# A nanobody on the helices of a Suppressor of forked domain

The surface this nanobody covered was mostly helical, with a patch of aromatic and other nonpolar side chains bordered by acids and lysines. It belonged to a Suppressor of forked domain-containing protein from flowering plants (Mesangiospermae).

The target sequence: MRSVQHISSAPGFLAMYERTRQYTLADELLDRMTKRFKTSCNIWLRCIQLALKQSKDLEYIKSIVKCALLSIPQSKRIKFLSQTAILEFKRGVPEEGRSRFELILRESPKRTDLWSVYLDQVIKHL

The starting nanobody: QVQLVESGGGLVQPGRSLRLSCAASGYTYRIFIMAWYRQAPGKQRELVASIVLYDITNYADSVKGRFTISRDNGKNTVYLQMNSLKPEDTAVYYCNVNDLSYWGQGTQVTVSS

Predicted complex (target, then binder):
Amino acid sequence: MRSVQHISSAPGFLAMYERTRQYTLADELLDRMTKRFKTSCNIWLRCIQLALKQSKDLEYIKSIVKCALLSIPQSKRIKFLSQTAILEFKRGVPEEGRSRFELILRESPKRTDLWSVYLDQVIKHL
Amino acid sequence: QVQLVESGGGLVQPGRSLRLSCAASGYTYRIFIMAWYRQAPGKQRELVASIVLYDITNYADSVKGRFTISRDNGKNTVYLQMNSLKPEDTAVYYCNVNDLSYWGQGTQVTVSS
């Protein structure tokens, strides 16, 4: 199986590895991508998505989230956390998605757009 | 199932150095965060140093400039270089990975004249 030779080709290889269920190779590629692009919200969301697809335990998911928050700019924090919560509702443990949104809303209680997303997720999945 | 084995502690005089190491085995997930904690008698366990990914470090104020955390790339081994040791550094030192809730036996560091 071919490995990534140049990081600019990584998104295409990552999609191929996921499609063909080569999760060890996908995880290795994401390790390199997070080292190179540690401020990218999208790369961290791909890590969480892959971990949820593999049914990794909750402590592991929480370690990814913690690492991402320490690595991305503060301006991307709310986007990252809300999109992580949506992934948890859809692919993970919905109660974790609920808990994460409640923490976001405690920090940003006037964001009516986030309240609407939260309530929609609770209605759909809980 | 995760086993954390700390080593490198000992009895040393003030001003001397020690290098602690810790191996994590039985943990097959990717390790994002490695850390050293310490617990002195009668006190709560406290964070001494952490390293996130490969290069994002944080230190307790009491050890800044004296202690250095590092890890081997691609290995589940973390180190703590402790220079200019003081009697106040006397404690059992523990490593931790991914902020998990379990701990090893630790390694005793005693700084005394």

Every structure and outcome here was a prediction, with no binding experiment behind it. Residues are numbered sequentially along each chain, without an antibody numbering scheme. Each mutant was built from, and compared with, the best design so far, which I will call the working design.

## The nonpolar patch and its acidic edge

The first mutant, Phe32→Tyr in CDR1, came out about level with the starting design in silico. Phenylalanine had rested against the target's Trp44, Tyr60, Ile64 and Cys67, and tyrosine kept the same neighbours. The patch apparently accepted either ring, with no evident benefit from the hydroxyl, and the working design stayed as it was.

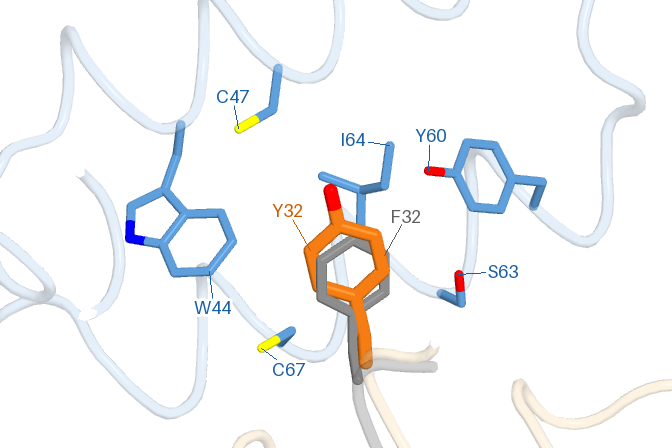
Phe32→Tyr, with the old side chain in gray, the new one in orange, and target residues including Trp44, Tyr60, Ile64 and Cys67 in blue. Here and below, any dashes link polar atoms that lie close in one sampled model; a bond that most other predictions lack is treated as absent in the text.

Leu100→Arg, in CDR3, underperformed in silico and was set aside. Leucine had lain against the target's Glu59, so a positive charge might have seemed a natural fit. The mutant had no reliable modelled pose, however, leaving no new contacts to explain the result.

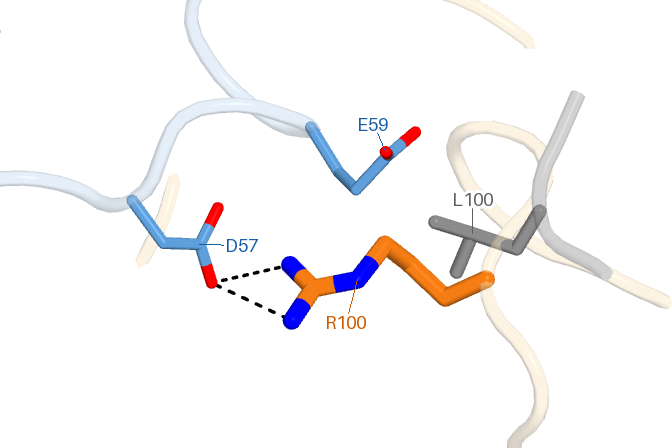
Leu100→Arg beside the target's Asp57 and Glu59.

With Tyr27→Val in CDR1, the design underperformed badly in silico. The tyrosine had only grazed the target's Tyr60, yet without it the nanobody could not be placed with confidence. So light a contact hardly explained the loss; perhaps the ring supported the shape of its own loop.

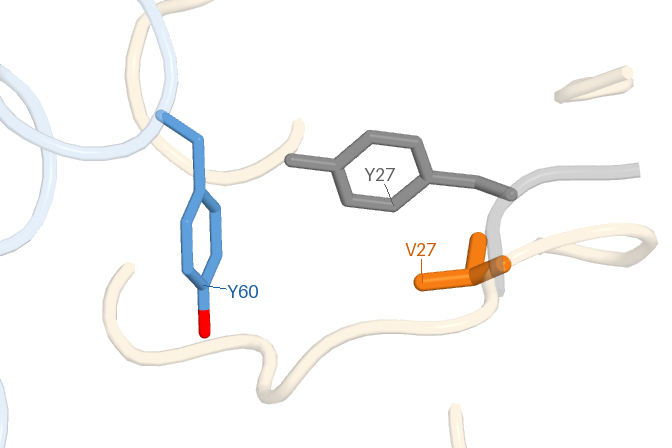
Tyr27→Val near the target's Tyr60.

## CDR2 and CDR3 along the charged rim

The pair Asp55→Gly/Leu100→Glu underperformed in silico, and its pose was uncertain. It removed a salt bridge to the target's Lys38 and put an acid where leucine had met the target's Glu59. Lost attraction or new repulsion could have been responsible, and this mutant did not separate them.

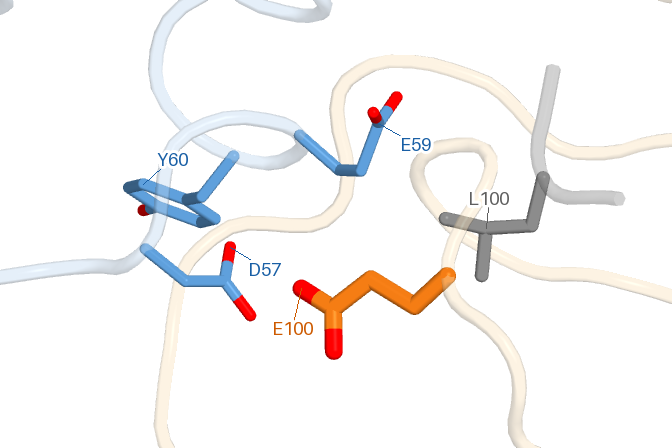
Leu100→Glu with the target's Asp57, Glu59 and Tyr60.

Leu53→Ile/Leu100→Arg underperformed in silico by a wide margin. The binder's Leu53 had nestled against the target's Lys38, Trp44 and Cys67, and no dependable pose survived the change. Since Arg100 alone had cost less, isoleucine probably added to the damage, perhaps because it branches closer to the backbone.

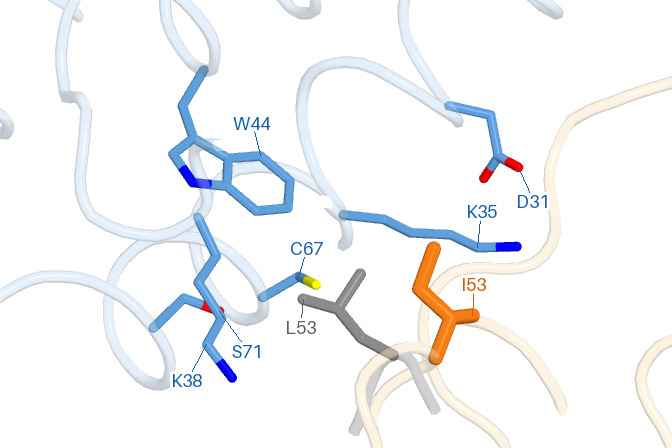
Leu53→Ile among target residues including Lys38, Trp44 and Cys67.

## The target helix from Glu59 to Lys66

Ile33→Trp, in CDR1, underperformed heavily in silico. Isoleucine had leaned on the target's Lys66, whose long hydrocarbon stem suits a nonpolar partner. The mutant had no convincing pose, and a reasonable inference was that the much larger indole did not fit against the helix.

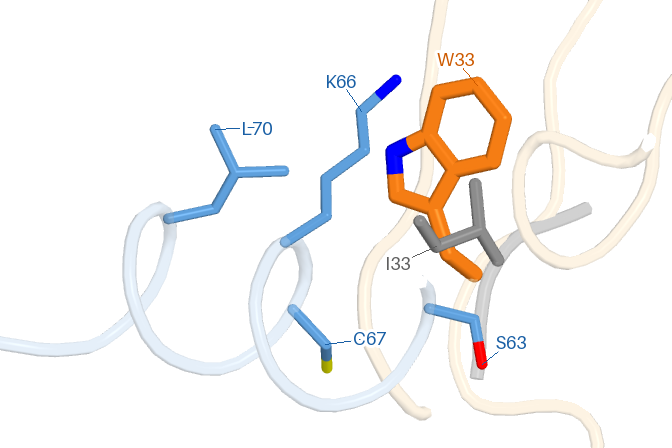
Ile33→Trp facing the target's Ser63, Lys66, Cys67 and Leu70.

In CDR3, Asn98→Ala also underperformed severely in silico. Asparagine had sat against the target's Ser63, a small polar neighbour for a small polar amide. Trimming it to a methyl group left the complex poorly defined, suggesting that the amide mattered to that fit or to the loop's conformation.

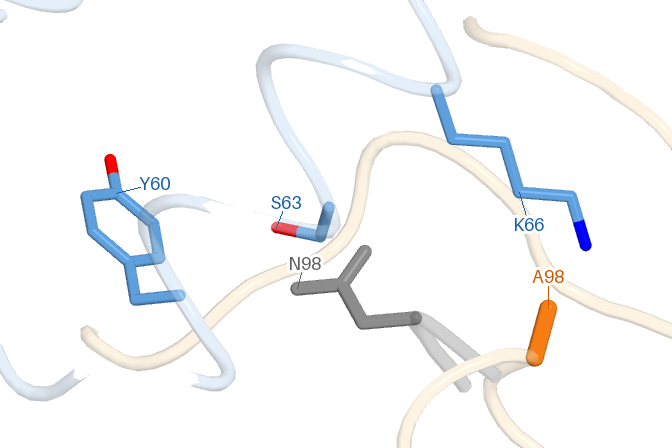
Asn98→Ala laid onto the earlier design's pose, with the target's Tyr60, Ser63 and Lys66.

Next came Thr57→Pro/Ser101→Lys, which underperformed in silico. The binder's Thr57 had made no consistent target contact, and its Ser101 had merely brushed the target's Glu59. With no trustworthy pose for the mutant, the contacts explained little, although proline might have strained the CDR2 backbone. The starting nanobody remained the working design.

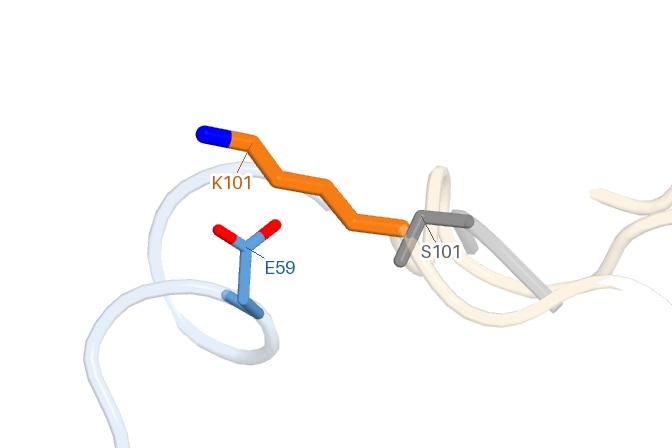
Ser101→Lys near the target's Glu59.

## Around the target's Trp44

Phe32→Tyr/Tyr54→Thr outperformed the start in silico and became the working design. Tyr32 kept the nonpolar patch and also reached the target's Ser63. Whereas Tyr54 had rested on the target's Lys35, the smaller threonine settled against Lys38, Trp44 and Ser71, hydrogen bonding to that serine.

Other binder residues shifted too: Leu53 left the target's Lys38 and Trp44 for Lys35, and Tyr29 lost its packing against Asp57. Because Tyr32 alone had changed little, Thr54 was the likelier source of the gain, though the two may have cooperated.

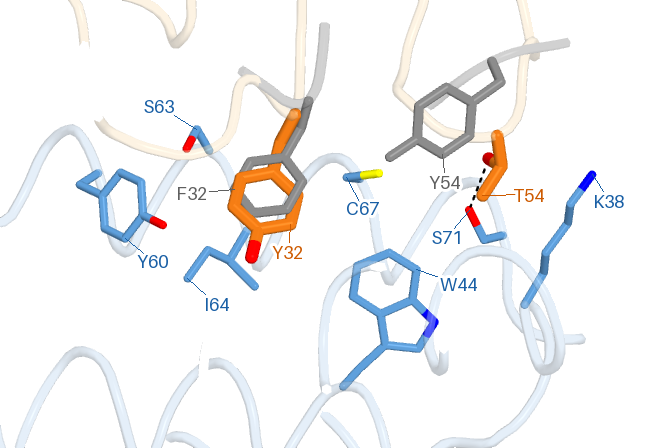
Phe32→Tyr/Tyr54→Thr with target residues including Lys38, Trp44, Tyr60, Ser63 and Ser71.

## The target's Asp31 and Ser63

Against this new working design, Arg30→His/Tyr32→Val underperformed sharply in silico. Arg30 had formed a salt bridge with the target's Asp31 and a hydrogen bond with Thr34, while the binder's Tyr32 had covered the nonpolar patch. The mutant gave up both the long cation and the broad ring, and no credible pose emerged.

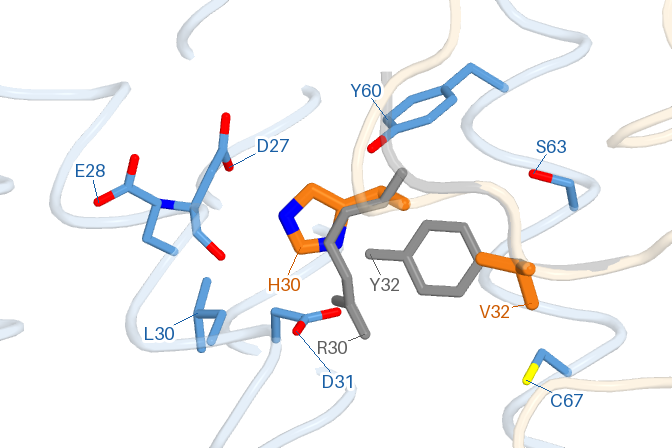
Arg30→His/Tyr32→Val laid onto the earlier design's pose, with target residues including Asp27, Asp31, Tyr60 and Cys67.

Arg30→His on its own underperformed in silico, though less severely. Histidine touched the target's Asp27 but lost the links to Asp31 and Thr34, as one might expect of a shorter, mostly neutral side chain. The comparison implied that valine at position 32 had deepened the preceding loss.

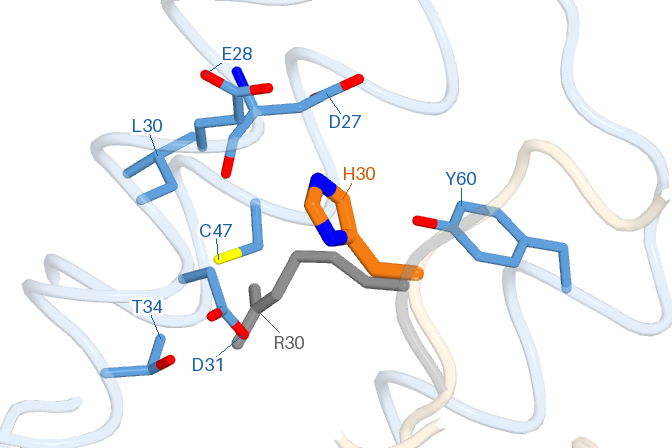
Arg30→His among target residues including Asp27, Asp31 and Thr34.

The mutant carrying Asn98→Gln underperformed greatly in silico. Glutamine preserved the amide and added just one methylene at the position facing the target's Ser63, yet the pose became unreliable. Taken with the alanine result, this suggested that position 98 depended on both its polar group and its exact reach.

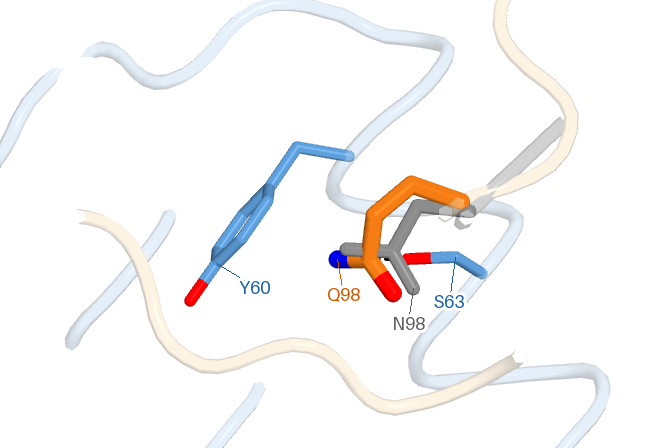
Asn98→Gln beside the target's Tyr60 and Ser63.

Arg30→Leu/Asn98→Asp underperformed in silico by a large margin, without a well-defined pose. Leucine could not form arginine's salt bridge to the target's Asp31, and aspartate, though shaped like asparagine, brought a negative charge to the position facing Ser63. Either substitution could have done the harm.

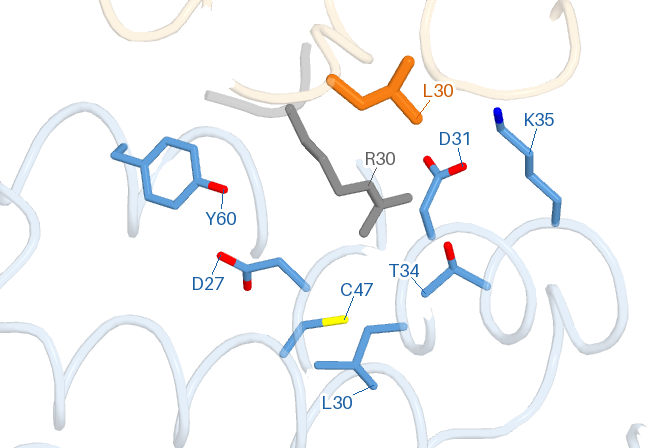
Arg30→Leu laid onto the earlier design's pose, with target residues including Asp27, Asp31 and Thr34.

Within CDR1, Tyr27→His/Arg30→Ser likewise underperformed badly in silico, and its placement was unresolved. Serine lacked the length and charge that had engaged the target's Asp31, while histidine replaced the ring that skimmed the target's Tyr60. Both binder positions had already proved sensitive, so neither could take sole blame. The working design still carried only Tyr32 and Thr54 as changes.

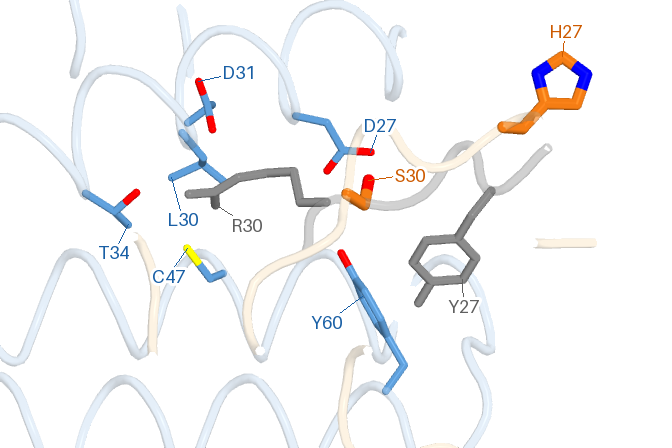
Tyr27→His/Arg30→Ser laid onto the earlier design's pose, with target residues including Asp31, Thr34 and Tyr60.

## From the target's Asp57 to Lys66

Leu100→Arg, now made alongside Tyr32 and Thr54, outperformed the working design in silico and was kept. In this background leucine had made only glancing contact with the target's Glu59. Arginine lay along Glu59 and formed a salt bridge with the target's Asp57, a good match for that acidic edge, and the binder's Arg30 gained contact with Asp27.

Notice that the same substitution had hurt the starting design. Its value depended on the background, possibly because the intervening substitutions had seated the nanobody in a way that let arginine use its charge.

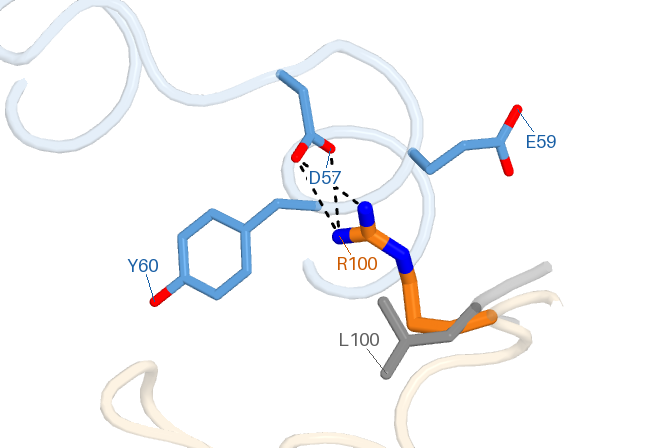
Leu100→Arg with the target's Asp57, Glu59 and Tyr60.

Ile33→Leu underperformed in silico and was dropped. Isoleucine had by now been touching the target's Ser63 as well as Lys66, whereas leucine kept only Lys66. Elsewhere, the binder's Arg30 lost contact with the target's Asp27, and its Ile56 with Leu70. With both an isomer and a bulky ring faring worse, isoleucine's particular shape seemed to matter.

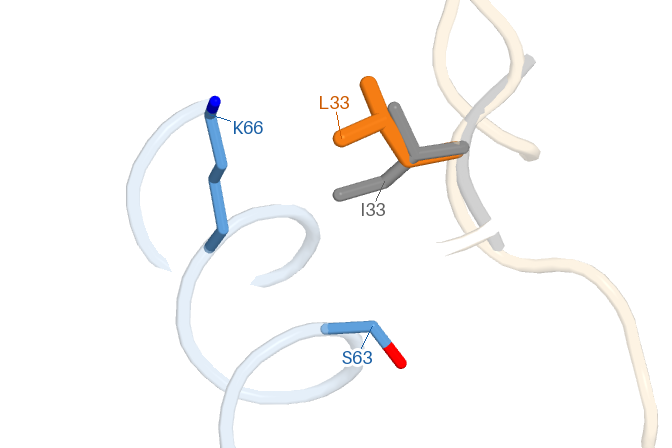
Ile33→Leu against the target's Ser63 and Lys66.

## The CDR2 side of the interface

With Leu53→Arg, the mutant outperformed the working design in silico by a wide margin and took its place. Leucine had rested on the target's Lys35; arginine instead lay against Asp31 and formed a salt bridge with it. The binder's Arg30 also gained a salt bridge to the target's Asp27, and its Tyr29 regained packing against Asp57. The new arginine sat close to the like charge of Lys35, but the added attraction apparently outweighed that repulsion.

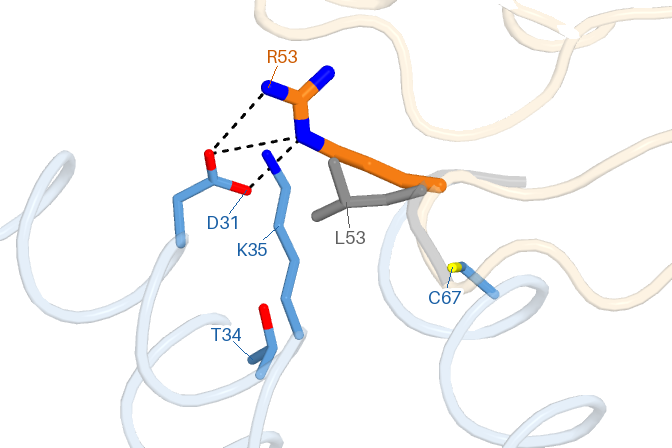
Leu53→Arg with the target's Asp31, Thr34, Lys35 and Cys67.

Val52→Ser roughly matched the working design in silico and was not adopted. Valine had pressed against the target's Cys67, while serine only skimmed Cys67 and Leu70. The binder's Ile33 picked up Cys67 and let go of Ser63, a shift that may have compensated for the smaller side chain.

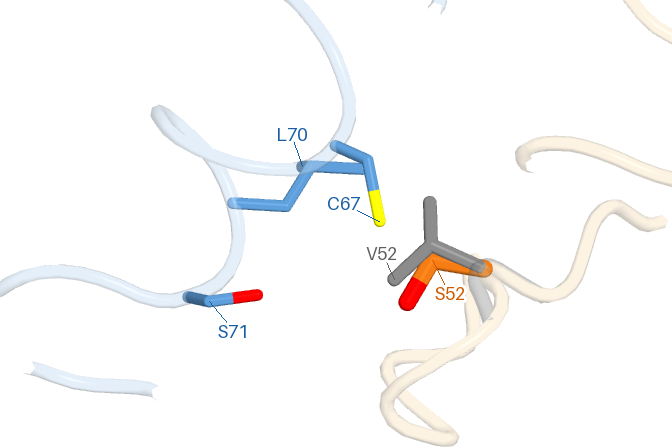
Val52→Ser near the target's Cys67, Leu70 and Ser71.

## The whole interface

The best design overall carried Phe32→Tyr/Leu53→Arg/Tyr54→Thr/Leu100→Arg. It far outperformed the start in silico, and its interface was predicted with confidence.

Its sequence: QVQLVESGGGLVQPGRSLRLSCAASGYTYRIYIMAWYRQAPGKQRELVASIVRTDITNYADSVKGRFTISRDNGKNTVYLQMNSLKPEDTAVYYCNVNDRSYWGQGTQVTVSS

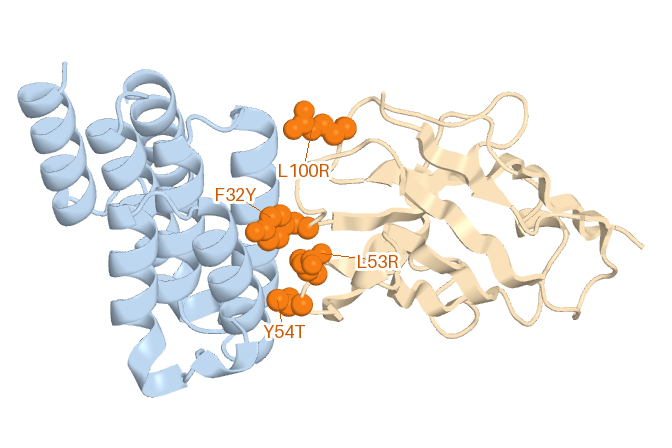
The whole final complex, with the target in pale blue, the binder in pale orange, and the side chains that differ from the start as orange spheres.

So what did this target want from a binder? At the centre, the predictions favored an aromatic ring at binder position 32, over the target's Trp44, Tyr60, Ile64 and Cys67. Tyrosine there went well with a small, hydrogen-bonding threonine at 54, facing the target's Ser71. Along the helix bearing Ser63 and Lys66, they favored the binder's original Ile33 and Asn98, while position 52 tolerated valine or serine.

At the acidic edges, they favored arginines: at 30 for the target's Asp27 and Asp31, at 53 for Asp31, and at 100 for Asp57 and Glu59, the last only once Tyr32 and Thr54 were present. The modelled interface also kept a hydrogen bond from the binder's Tyr29 to Asp57 and a salt bridge from its Asp99 to Lys66, though neither position was varied.

The predictions argued against shortening the binder's Arg30, replacing its Tyr27, trading the ring at 32 for valine, or adding bulk at 33. They also disfavored swaps that looked conservative, such as leucine at 33, glutamine at 98 and probably isoleucine at 53.